Side-chain replacements in an antibody Fv against a FeoA family protein

The starting design was an antibody Fv modelled against a FeoA family protein from Sporomusaceae. Residues were numbered sequentially along each chain, not by an antibody scheme.

Target sequence: MNKPLSQLVPGQAGKVSKITGNSAIQRRMVNMGLAVGTKVEVQKYAPLGDPIEIKLKGFNLSLRKAEAALIVADIAADTDNRRAG

Starting design: VH: EVQLQESGPSLVKPSQTLSLTCSVTGDSVTSNEHSWIRKFPGNKLEYMGYIFPGGIIQYHPSLKSRISITRDTSKNQYYLQLNSVTTEDTATYYCASGDLEVWGAGTTVTVSS VL: DIVLTQSPATLSVTPGDSVSLSCRASQSVSDDLHWYQQKSHESPRLLIKYASTLQSGIPSRFSGSGSGTDFTLSINSVETEDFGMYFCQQDYDLPFTFGGGTKLEIK

Here is the predicted structure of the unmutated complex.
Amino acid sequence: MNKPLSQLVPGQAGKVSKITGNSAIQRRMVNMGLAVGTKVEVQKYAPLGDPIEIKLKGFNLSLRKAEAALIVADIAADTDNRRAG
Amino acid sequence: EVQLQESGPSLVKPSQTLSLTCSVTGDSVTSNEHSWIRKFPGNKLEYMGYIFPGGIIQYHPSLKSRISITRDTSKNQYYLQLNSVTTEDTATYYCASGDLEVWGAGTTVTVSS
Amino acid sequence: DIVLTQSPATLSVTPGDSVSLSCRASQSVSDDLHWYQQKSHESPRLLIKYASTLQSGIPSRFSGSGSGTDFTLSINSVETEDFGMYFCQQDYDLPFTFGGGTKLEIK
């Protein structure tokens, strides 16, 4: 299933399937490492729910909630079961 | 049809700087992350660092004080610089791209006096 | 650093045998565990991405499984071209690390 990153809870992961917005926004997200196919994991939300800290490629990146809303990730059923083994 | 090719010296003296070039064809050096990996004698692999399309760079912490990864988008190349080498830096050096999906052929560098 | 421990160090088999290679992580790496083959005088070749995703052009006799800390690469009916080194690699946390490798050799 596909959800914007802004709708994931801490500990959920997925692979970027689509970046919405205009071409300038899309290029900016790719430049930060958020290309289609990249695995991302939501780490935590700041106390007011913005920004959102995500993990990709071994490092953490902070996104505004509005930015995270533009990044759609594919959350497979096995992704939701990853902690069970 | 992305291809990577390492180039640089095969012999470097201790305390000198090792400089390697990776030439990229079939894709832009800014379209994907690009990495340097080395393989020591005895088959031990070490991920040295990478550069993202937007220029974010991450280095192996043990190398951070003496490593530099840079790129030249006009030549479609990226580079490794490793300062103050010792014989322990003797290895085969690989460039790689796209989550290590595409690797160069590797170049063997010996550090010896 | 996340340590990846591969076992066995050497696996001697006859072509046609089925084998399993183990990779154990010192802490969870989620499914960010990838498998590579390296034959003599060649660069590494990506076989399996994200623990279980077989890469394009890799024979279907290769498969991967596991998550968290325990991972397995399986080769069903080993062929002569499969002999060489096999490495696991994690990119969950920096520094990215490789396992020490398993040598698959002819018996």
């Amino acid at each position: 299933m596909n959800k914007p990153l802004s709708q994931l809870v801490p500990g959920q992961a997925g692979k970027v399937s689509k970046i919405t917005g205009n071409s300038a926004i899309q290029r900016r997200m790719v430049n930060m490492g958020l290309a289609v196919g990249t695995k991302v994991e939501v780490q935590k939300y700041a106390p007011l729910g913005d920004p959102i800290e995500i993990k990709l490629k071994g490092f953490n990146l902070s996104l505004r909630k509005a930015e995270a809303a533009l990044i759609v990730a594919d959350i497979a059923a096995d992704t939701d079961n990853r902690r069970a083994g | 049809e992305v291809q990577l090719q390492e180039s640089g010296p095969s012999l470097v003296k201790p305390s000198q700087t090792l400089s390697l070039t990776c030439s990229v064809t079939g894709d832009s050096v800014t379209s994907n992350e690009h990495s340097w990996i080395r393989k020591f004698p005895g088959n031990k692999l070490e991920y040295m660092g990478y550069i993202f399309p937007g220029g974010i760079i991450q280095y192996h912490p043990s190398l951070k004080s003496r490593i530099s990864i840079t790129r030249d988008t006009s030549k479609n190349q990226y580079y490794l610089q490793l300062n103050s080498v010792t014989t322990e830096d003797t290895a085969t050096y690989y460039c790689a791209s796209g989550d290590l999906e595409v690797w160069g052929a590797g170049t063997t560098v010996t550090v010896s006096s | 650093d996340i340590v990846l421990t591969q076992s066995p160090a050497t696996l001697s088999v006859t072509p046609g045998d089925s084998v399993s290679l183990s990779c154990r992580a010192s802490q969870s790496v989620s499914d960010d565990l990838h498998w590579y083959q390296q034959k003599s005088h060649e660069s590494p070749r990506l076989l399996i991405k994200y623990a279980s995703t077989l890469q394009s052009g890799i024979p279907s006799r290769f498969s991967g499984s596991g998550s968290g800390t325990d991972f397995t690469l399986s080769i069903n009916s080993v062929e002569t071209e499969d002999f060489g080194m096999y490495f696991c690699q994690q990119d969950y946390d920096l520094p990215f690390t490789f396992g020490g490798g398993t040598k698959l050799e002819i018996k």

The Fv sat around a target loop carrying Lys57. Heavy-chain Glu33 and Asp99 formed salt bridges with that lysine, heavy-chain Tyr50 hydrogen-bonded to its backbone, and light-chain Phe96 lay against it. On one side, heavy-chain Gly54 met a target helix at Asn31. On the other, light-chain aspartates paired with Lys39 and Lys55 on the target's strands. All structures and outcomes here came from a prediction model, not from an assay.

1. The predicted grip of the heavy-chain E33F candidate tightened greatly. Glu33 had formed a salt bridge with target Lys57, whereas Phe33 rested against both that lysine and target Gly33. Heavy-chain Thr30 also gained a backbone hydrogen bond to target Arg27. With heavy-chain Asp99 still supplying a countercharge, covering the lysine's hydrocarbon stem was probably worth more than another acid. This candidate became the parent sequence.

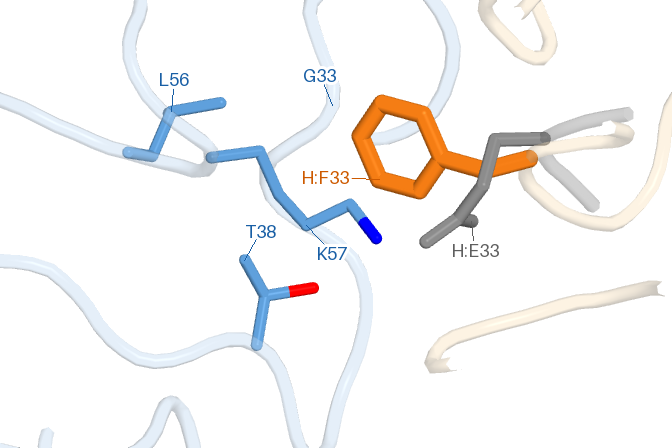
Heavy-chain E33F is shown with the old side chain in gray, the new one in orange, and target Gly33, Thr38, Leu56 and Lys57 in blue. Dashes in these pictures mark polar contacts in a single prediction; the text counts only contacts that most of the models share.

2. Light-chain F96Y, assessed against the target, gave a predicted loss in affinity. Phe96 had touched target Lys57 and Gly58. Tyr96 added a hydrogen bond to the Lys57 backbone but left Gly58, while heavy-chain Thr30 and Phe33 lost target Arg27 and Gly33, respectively. Accommodating the hydroxyl may have disturbed the surrounding fit. The parent sequence was kept.

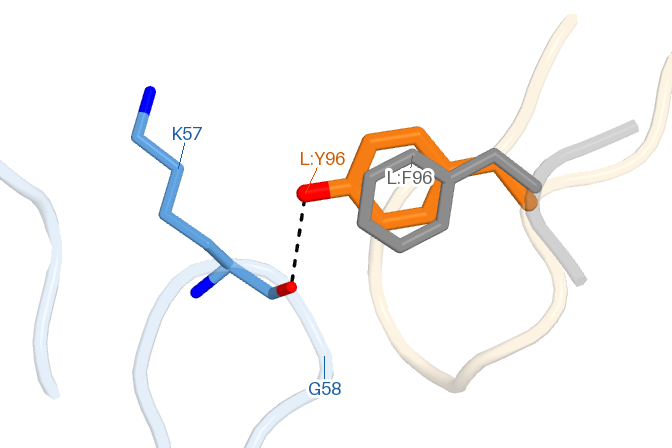
Light-chain F96Y is shown beside target Lys57 and Gly58.

3. In terms of predicted binding, light-chain D32N, Y50F and F96Y together left the candidate about on par with the parent sequence. Asn32 exchanged a salt bridge with target Lys39 for a hydrogen bond, Phe50 stayed against target Lys15 and Lys39, and Tyr96 again bonded to the target Lys57 backbone. The pose shifted. Since F96Y alone had been unfavorable, the other replacements perhaps offset it. None was carried forward from this candidate.

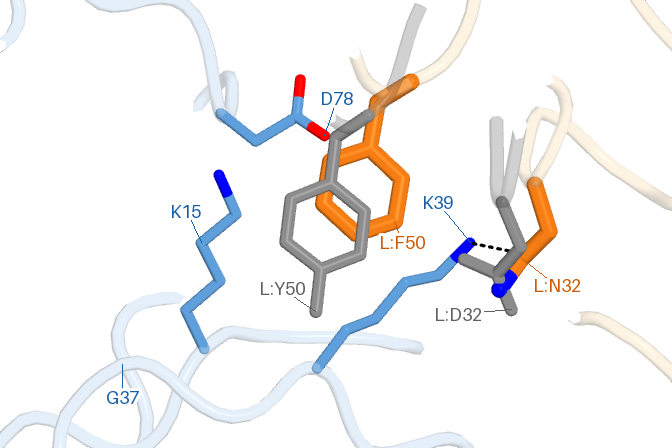
Light-chain Y50F and D32N are shown with target Lys15, Gly37, Lys39 and Asp78.

4. Given heavy-chain F52L and Q58F with light-chain Y50F, the model expected improved binding. Phe52 had spanned target Met32, Gly33, Leu56 and Phe59, while the smaller Leu52 touched only Phe59. Heavy-chain Phe58 met that same ring, as the glutamine had, and light-chain Phe50 kept the tyrosine's contacts. Light-chain Leu94 regained a contact with target Gly58. A better nonpolar fit around target Phe59 was plausible, but no single replacement could be credited. All three entered the parent sequence.

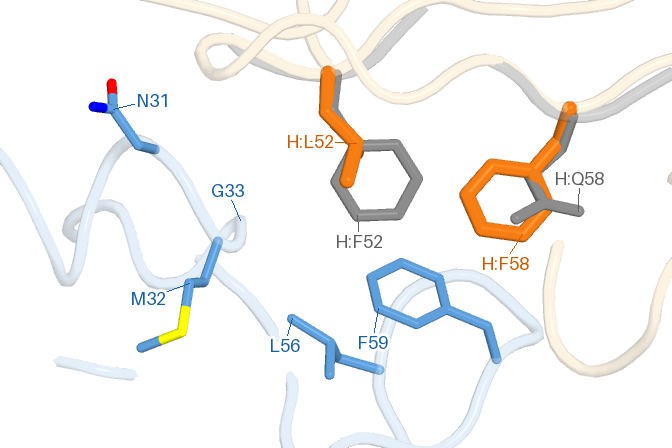
Heavy-chain F52L and Q58F are shown with target Asn31, Met32, Gly33, Leu56 and Phe59.

5. Heavy-chain F33W was flagged by the model as probably looser than the parent sequence. Trp33 retained target Gly33 and Lys57 and reached Phe59 as well. However, heavy-chain Tyr50 lost its bond to the target Lys57 backbone, and light-chain Phe96 left target Gly58. The larger ring seemed to crowd its neighbors, and Phe33 stayed.

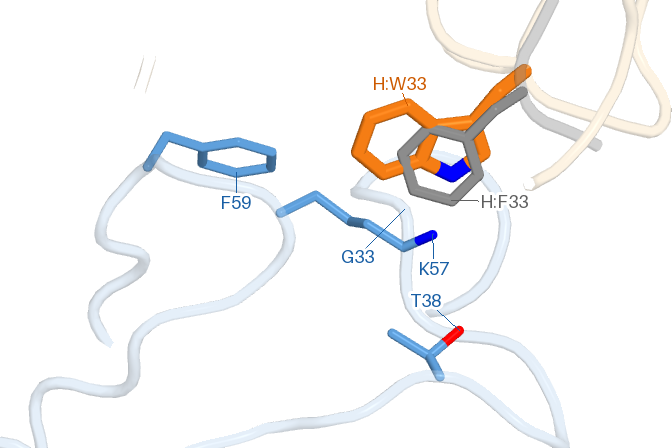
Heavy-chain F33W is shown among target Gly33, Thr38, Lys57 and Phe59.

6. Combining heavy-chain F58Y with light-chain S30A and F50L seemed to hurt predicted binding badly. Tyr58 no longer held target Phe59, Ala30 lacked the hydroxyl that had bonded to target Lys39, and Leu50 kept target Lys39 but lost Lys15. The heavy-chain Tyr50 hydrogen bond also disappeared. With several patches weakened at once, the blame could not be divided. The candidate was dropped.

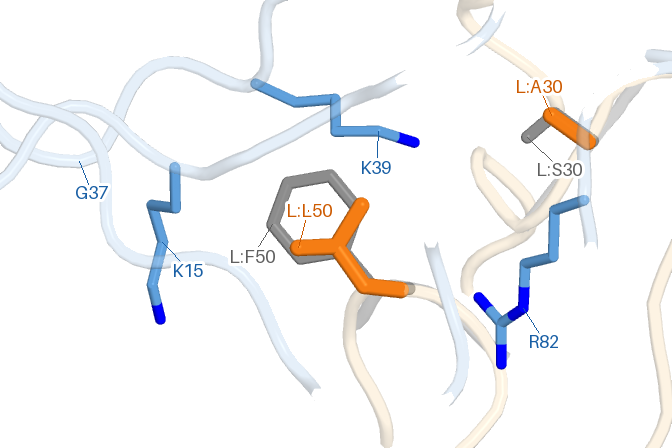
Light-chain F50L and S30A are shown with target Lys15, Gly37, Lys39 and Arg82.

7. The modelled grip of the light-chain L94G candidate loosened. Leu94 had covered target Gly58, which glycine only grazed. A target glycine offers little but backbone, so the binder probably had to supply the bulk for this contact. Leu94 was retained.

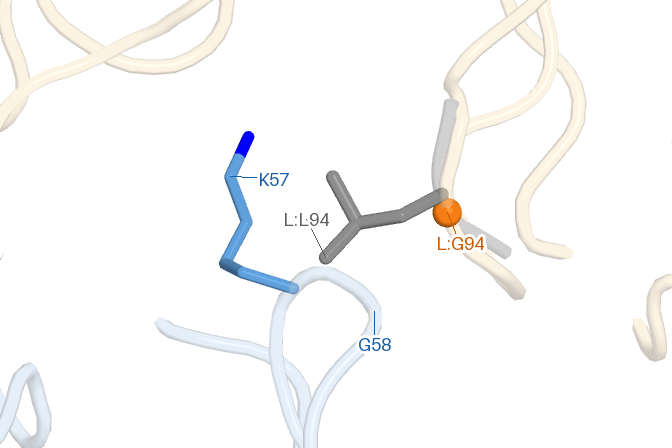
Light-chain L94G is shown near target Lys57 and Gly58.

8. Heavy-chain G54S, assessed against the target, gave a large computed loss in affinity. Gly54 had made a backbone-to-backbone hydrogen bond with target Asn31. With serine, the model could not place the Fv reliably, so no new contacts could be read. The close approach to the helix may have required glycine's small size or backbone freedom. The parent sequence stood.

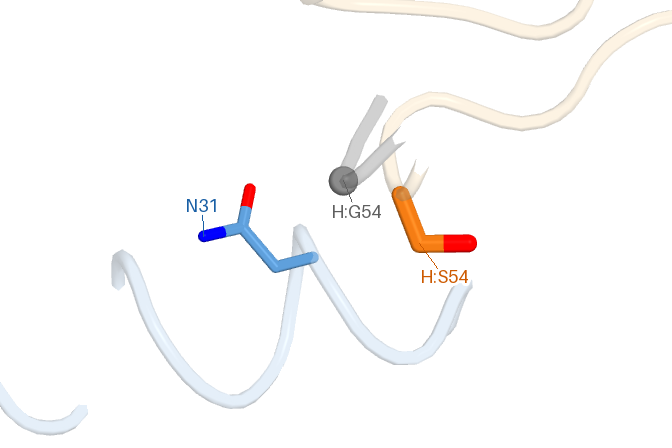
Heavy-chain G54S is shown next to target Asn31.

9. For predicted binding, heavy-chain F33L and I57K with light-chain Y92R put the candidate roughly level with the parent sequence. Leu33 kept target Lys57 but lost Gly33, and heavy-chain position 57 made no lasting contact before or after. Arg92 formed a salt bridge with target Glu41 in place of the tyrosine's hydrogen bonds to Glu41 and Lys55. Light-chain Ser30 and Asp91 lost their links to target Lys39 and Lys57, respectively. Gains and losses may have cancelled, and nothing was adopted.

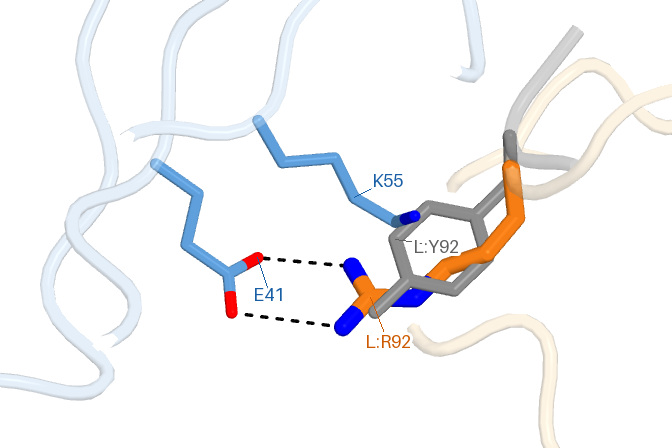
Light-chain Y92R is shown with target Glu41 and Lys55.

10. Given heavy-chain Y50D, the model expected sharply diminished binding. Tyr50 had hydrogen-bonded to the target Lys57 backbone, and the aspartate candidate yielded no trustworthy arrangement. Although an acid near a lysine might look attractive, aspartate probably lacked the reach and bulk to stand in for tyrosine. Tyr50 remained.

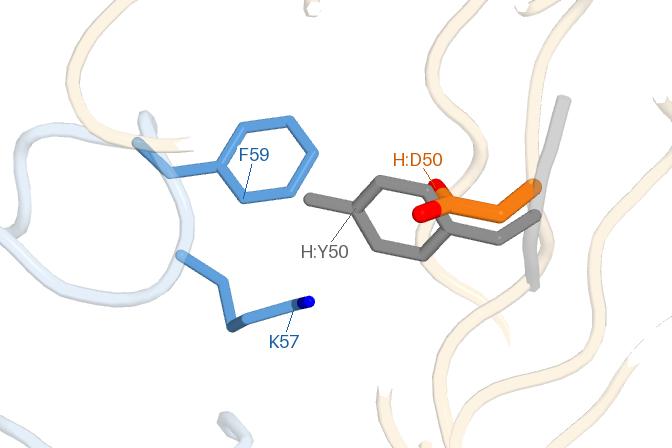
Heavy-chain Y50D is shown with target Lys57 and Phe59.

11. Light-chain D32N was flagged in the prediction as probably tighter than the parent sequence. Asp32 had formed a salt bridge with target Lys39, whereas Asn32 both hydrogen-bonded to the lysine and lay against it. Light-chain Asp31 already paired with that charge, so a neutral amide may have been cheaper to bury than an adjacent acid. The replacement joined the parent sequence.

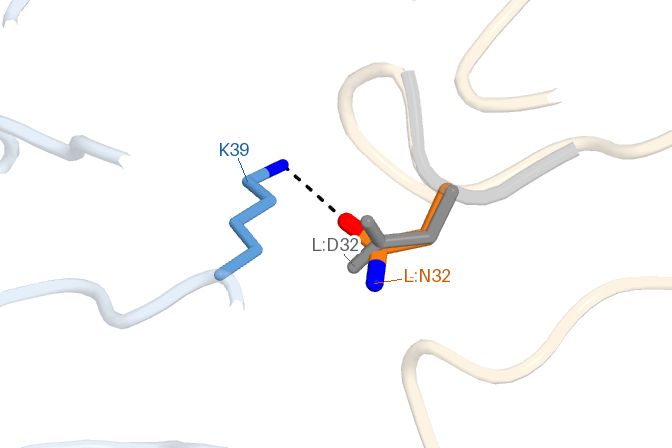
Light-chain D32N is shown beside target Lys39.

12. Heavy-chain N32D and F58K with light-chain F96Y seemed to do essentially nothing to predicted binding. Heavy-chain position 32 had no stable contact in either form, and Lys58 took over the contact with target Phe59. Tyr96 bonded to the target Lys57 backbone, but the pose moved and that lysine lost its salt bridges to heavy-chain Asp99 and light-chain Asp91. The contacts did not explain why this cost so little. The parent sequence was unchanged.

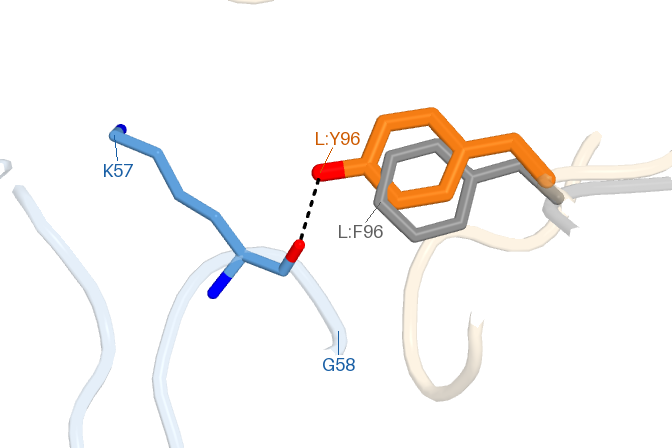
Light-chain F96Y is shown with target Lys57 and Gly58.

13. With light-chain F96Y alone, the predicted grip loosened. Tyr96 again traded contact with target Gly58 for a bond to the Lys57 backbone. Heavy-chain Thr30, Phe33 and Phe58 lost target Arg27, Gly33 and Phe59, respectively. As in candidate 2, the added hydrogen bond apparently came at the expense of the heavy-chain fit. Phe96 was kept.

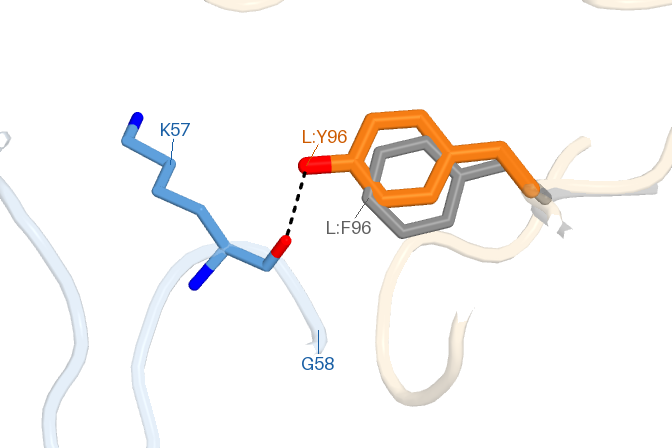
Light-chain F96Y is shown alongside target Lys57 and Gly58.

14. Heavy-chain F58K, assessed alone against the target, gave about the same computed affinity. Lys58 leaned on target Phe59 as the phenylalanine had, presumably through its hydrocarbon stem, which suggested that this contact did not need an aromatic ring. The parent sequence kept Phe58.

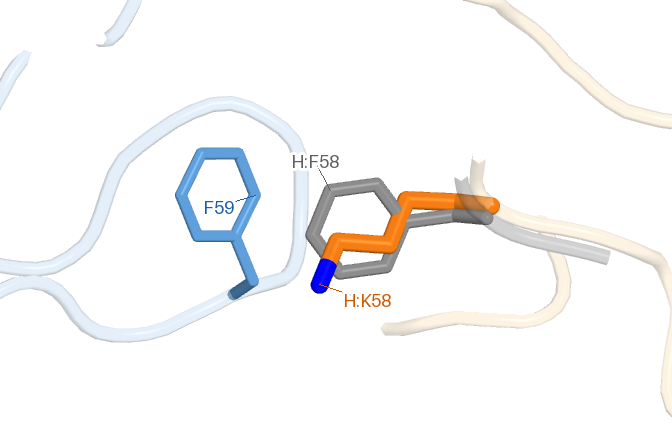
Heavy-chain F58K is shown beside target Phe59.

15. In terms of predicted binding, heavy-chain T30K and P53I with light-chain T53D made the candidate inferior to the parent sequence. Lys30 lost the threonine's backbone bond to target Arg27, Ile53 touched target Val30 as proline had, and light-chain Asp53 only brushed target Lys15. Light-chain Asp91 also lost its salt bridge with target Lys57. The lost polar contacts may have been responsible, but no replacement was isolated, and none was kept.

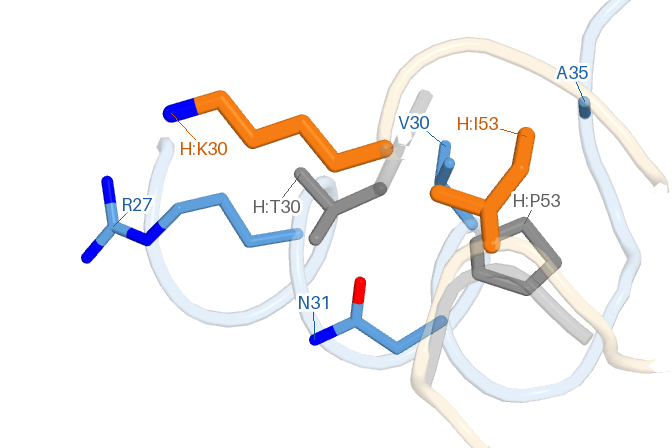
Heavy-chain P53I and T30K are shown with target Arg27, Val30, Asn31 and Ala35.

The best design overall was candidate 11, carrying heavy-chain E33F, F52L and Q58F and light-chain D32N and Y50F. It was predicted to bind far better than the start, and its interface was modelled with confidence.

Final design: VH: EVQLQESGPSLVKPSQTLSLTCSVTGDSVTSNFHSWIRKFPGNKLEYMGYILPGGIIFYHPSLKSRISITRDTSKNQYYLQLNSVTTEDTATYYCASGDLEVWGAGTTVTVSS VL: DIVLTQSPATLSVTPGDSVSLSCRASQSVSDNLHWYQQKSHESPRLLIKFASTLQSGIPSRFSGSGSGTDFTLSINSVETEDFGMYFCQQDYDLPFTFGGGTKLEIK

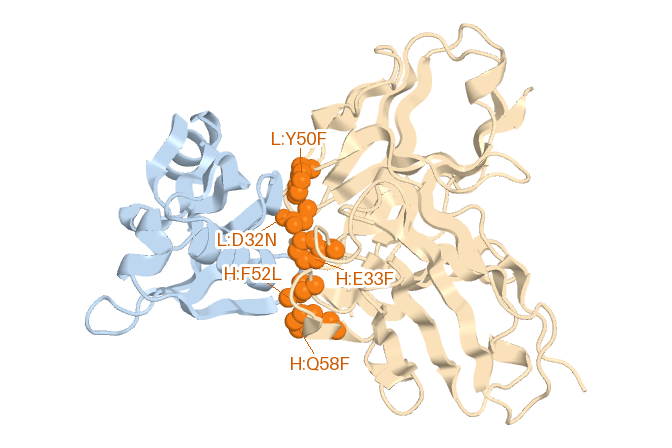
The whole final complex is shown with the target in pale blue, the binder in pale orange, and side chains that differ from the start as orange spheres.

For this target, the predictions favored enclosing the Lys57 and Gly58 loop with nonpolar side chains: phenylalanine at heavy-chain 33 and light-chain 96, and leucine at light-chain 94. Heavy-chain Tyr50 held the loop's backbone, while heavy-chain Asp99 and light-chain Asp91 met its charge. At target Lys39, they favored one acid, light-chain Asp31, supported by neutral Ser30, Asn32 and Phe50 on the same chain. Light-chain Tyr92 and Asp93 covered the target's Glu41 and Lys55 patch. The target helix was best met with glycine at heavy-chain 54, and target Phe59 accepted heavy-chain Leu52 with either phenylalanine or lysine at heavy-chain 58. The predictions argued against tryptophan at heavy-chain 33, aspartate at heavy-chain 50, serine at heavy-chain 54, glycine at light-chain 94, and tyrosine on its own at light-chain 96.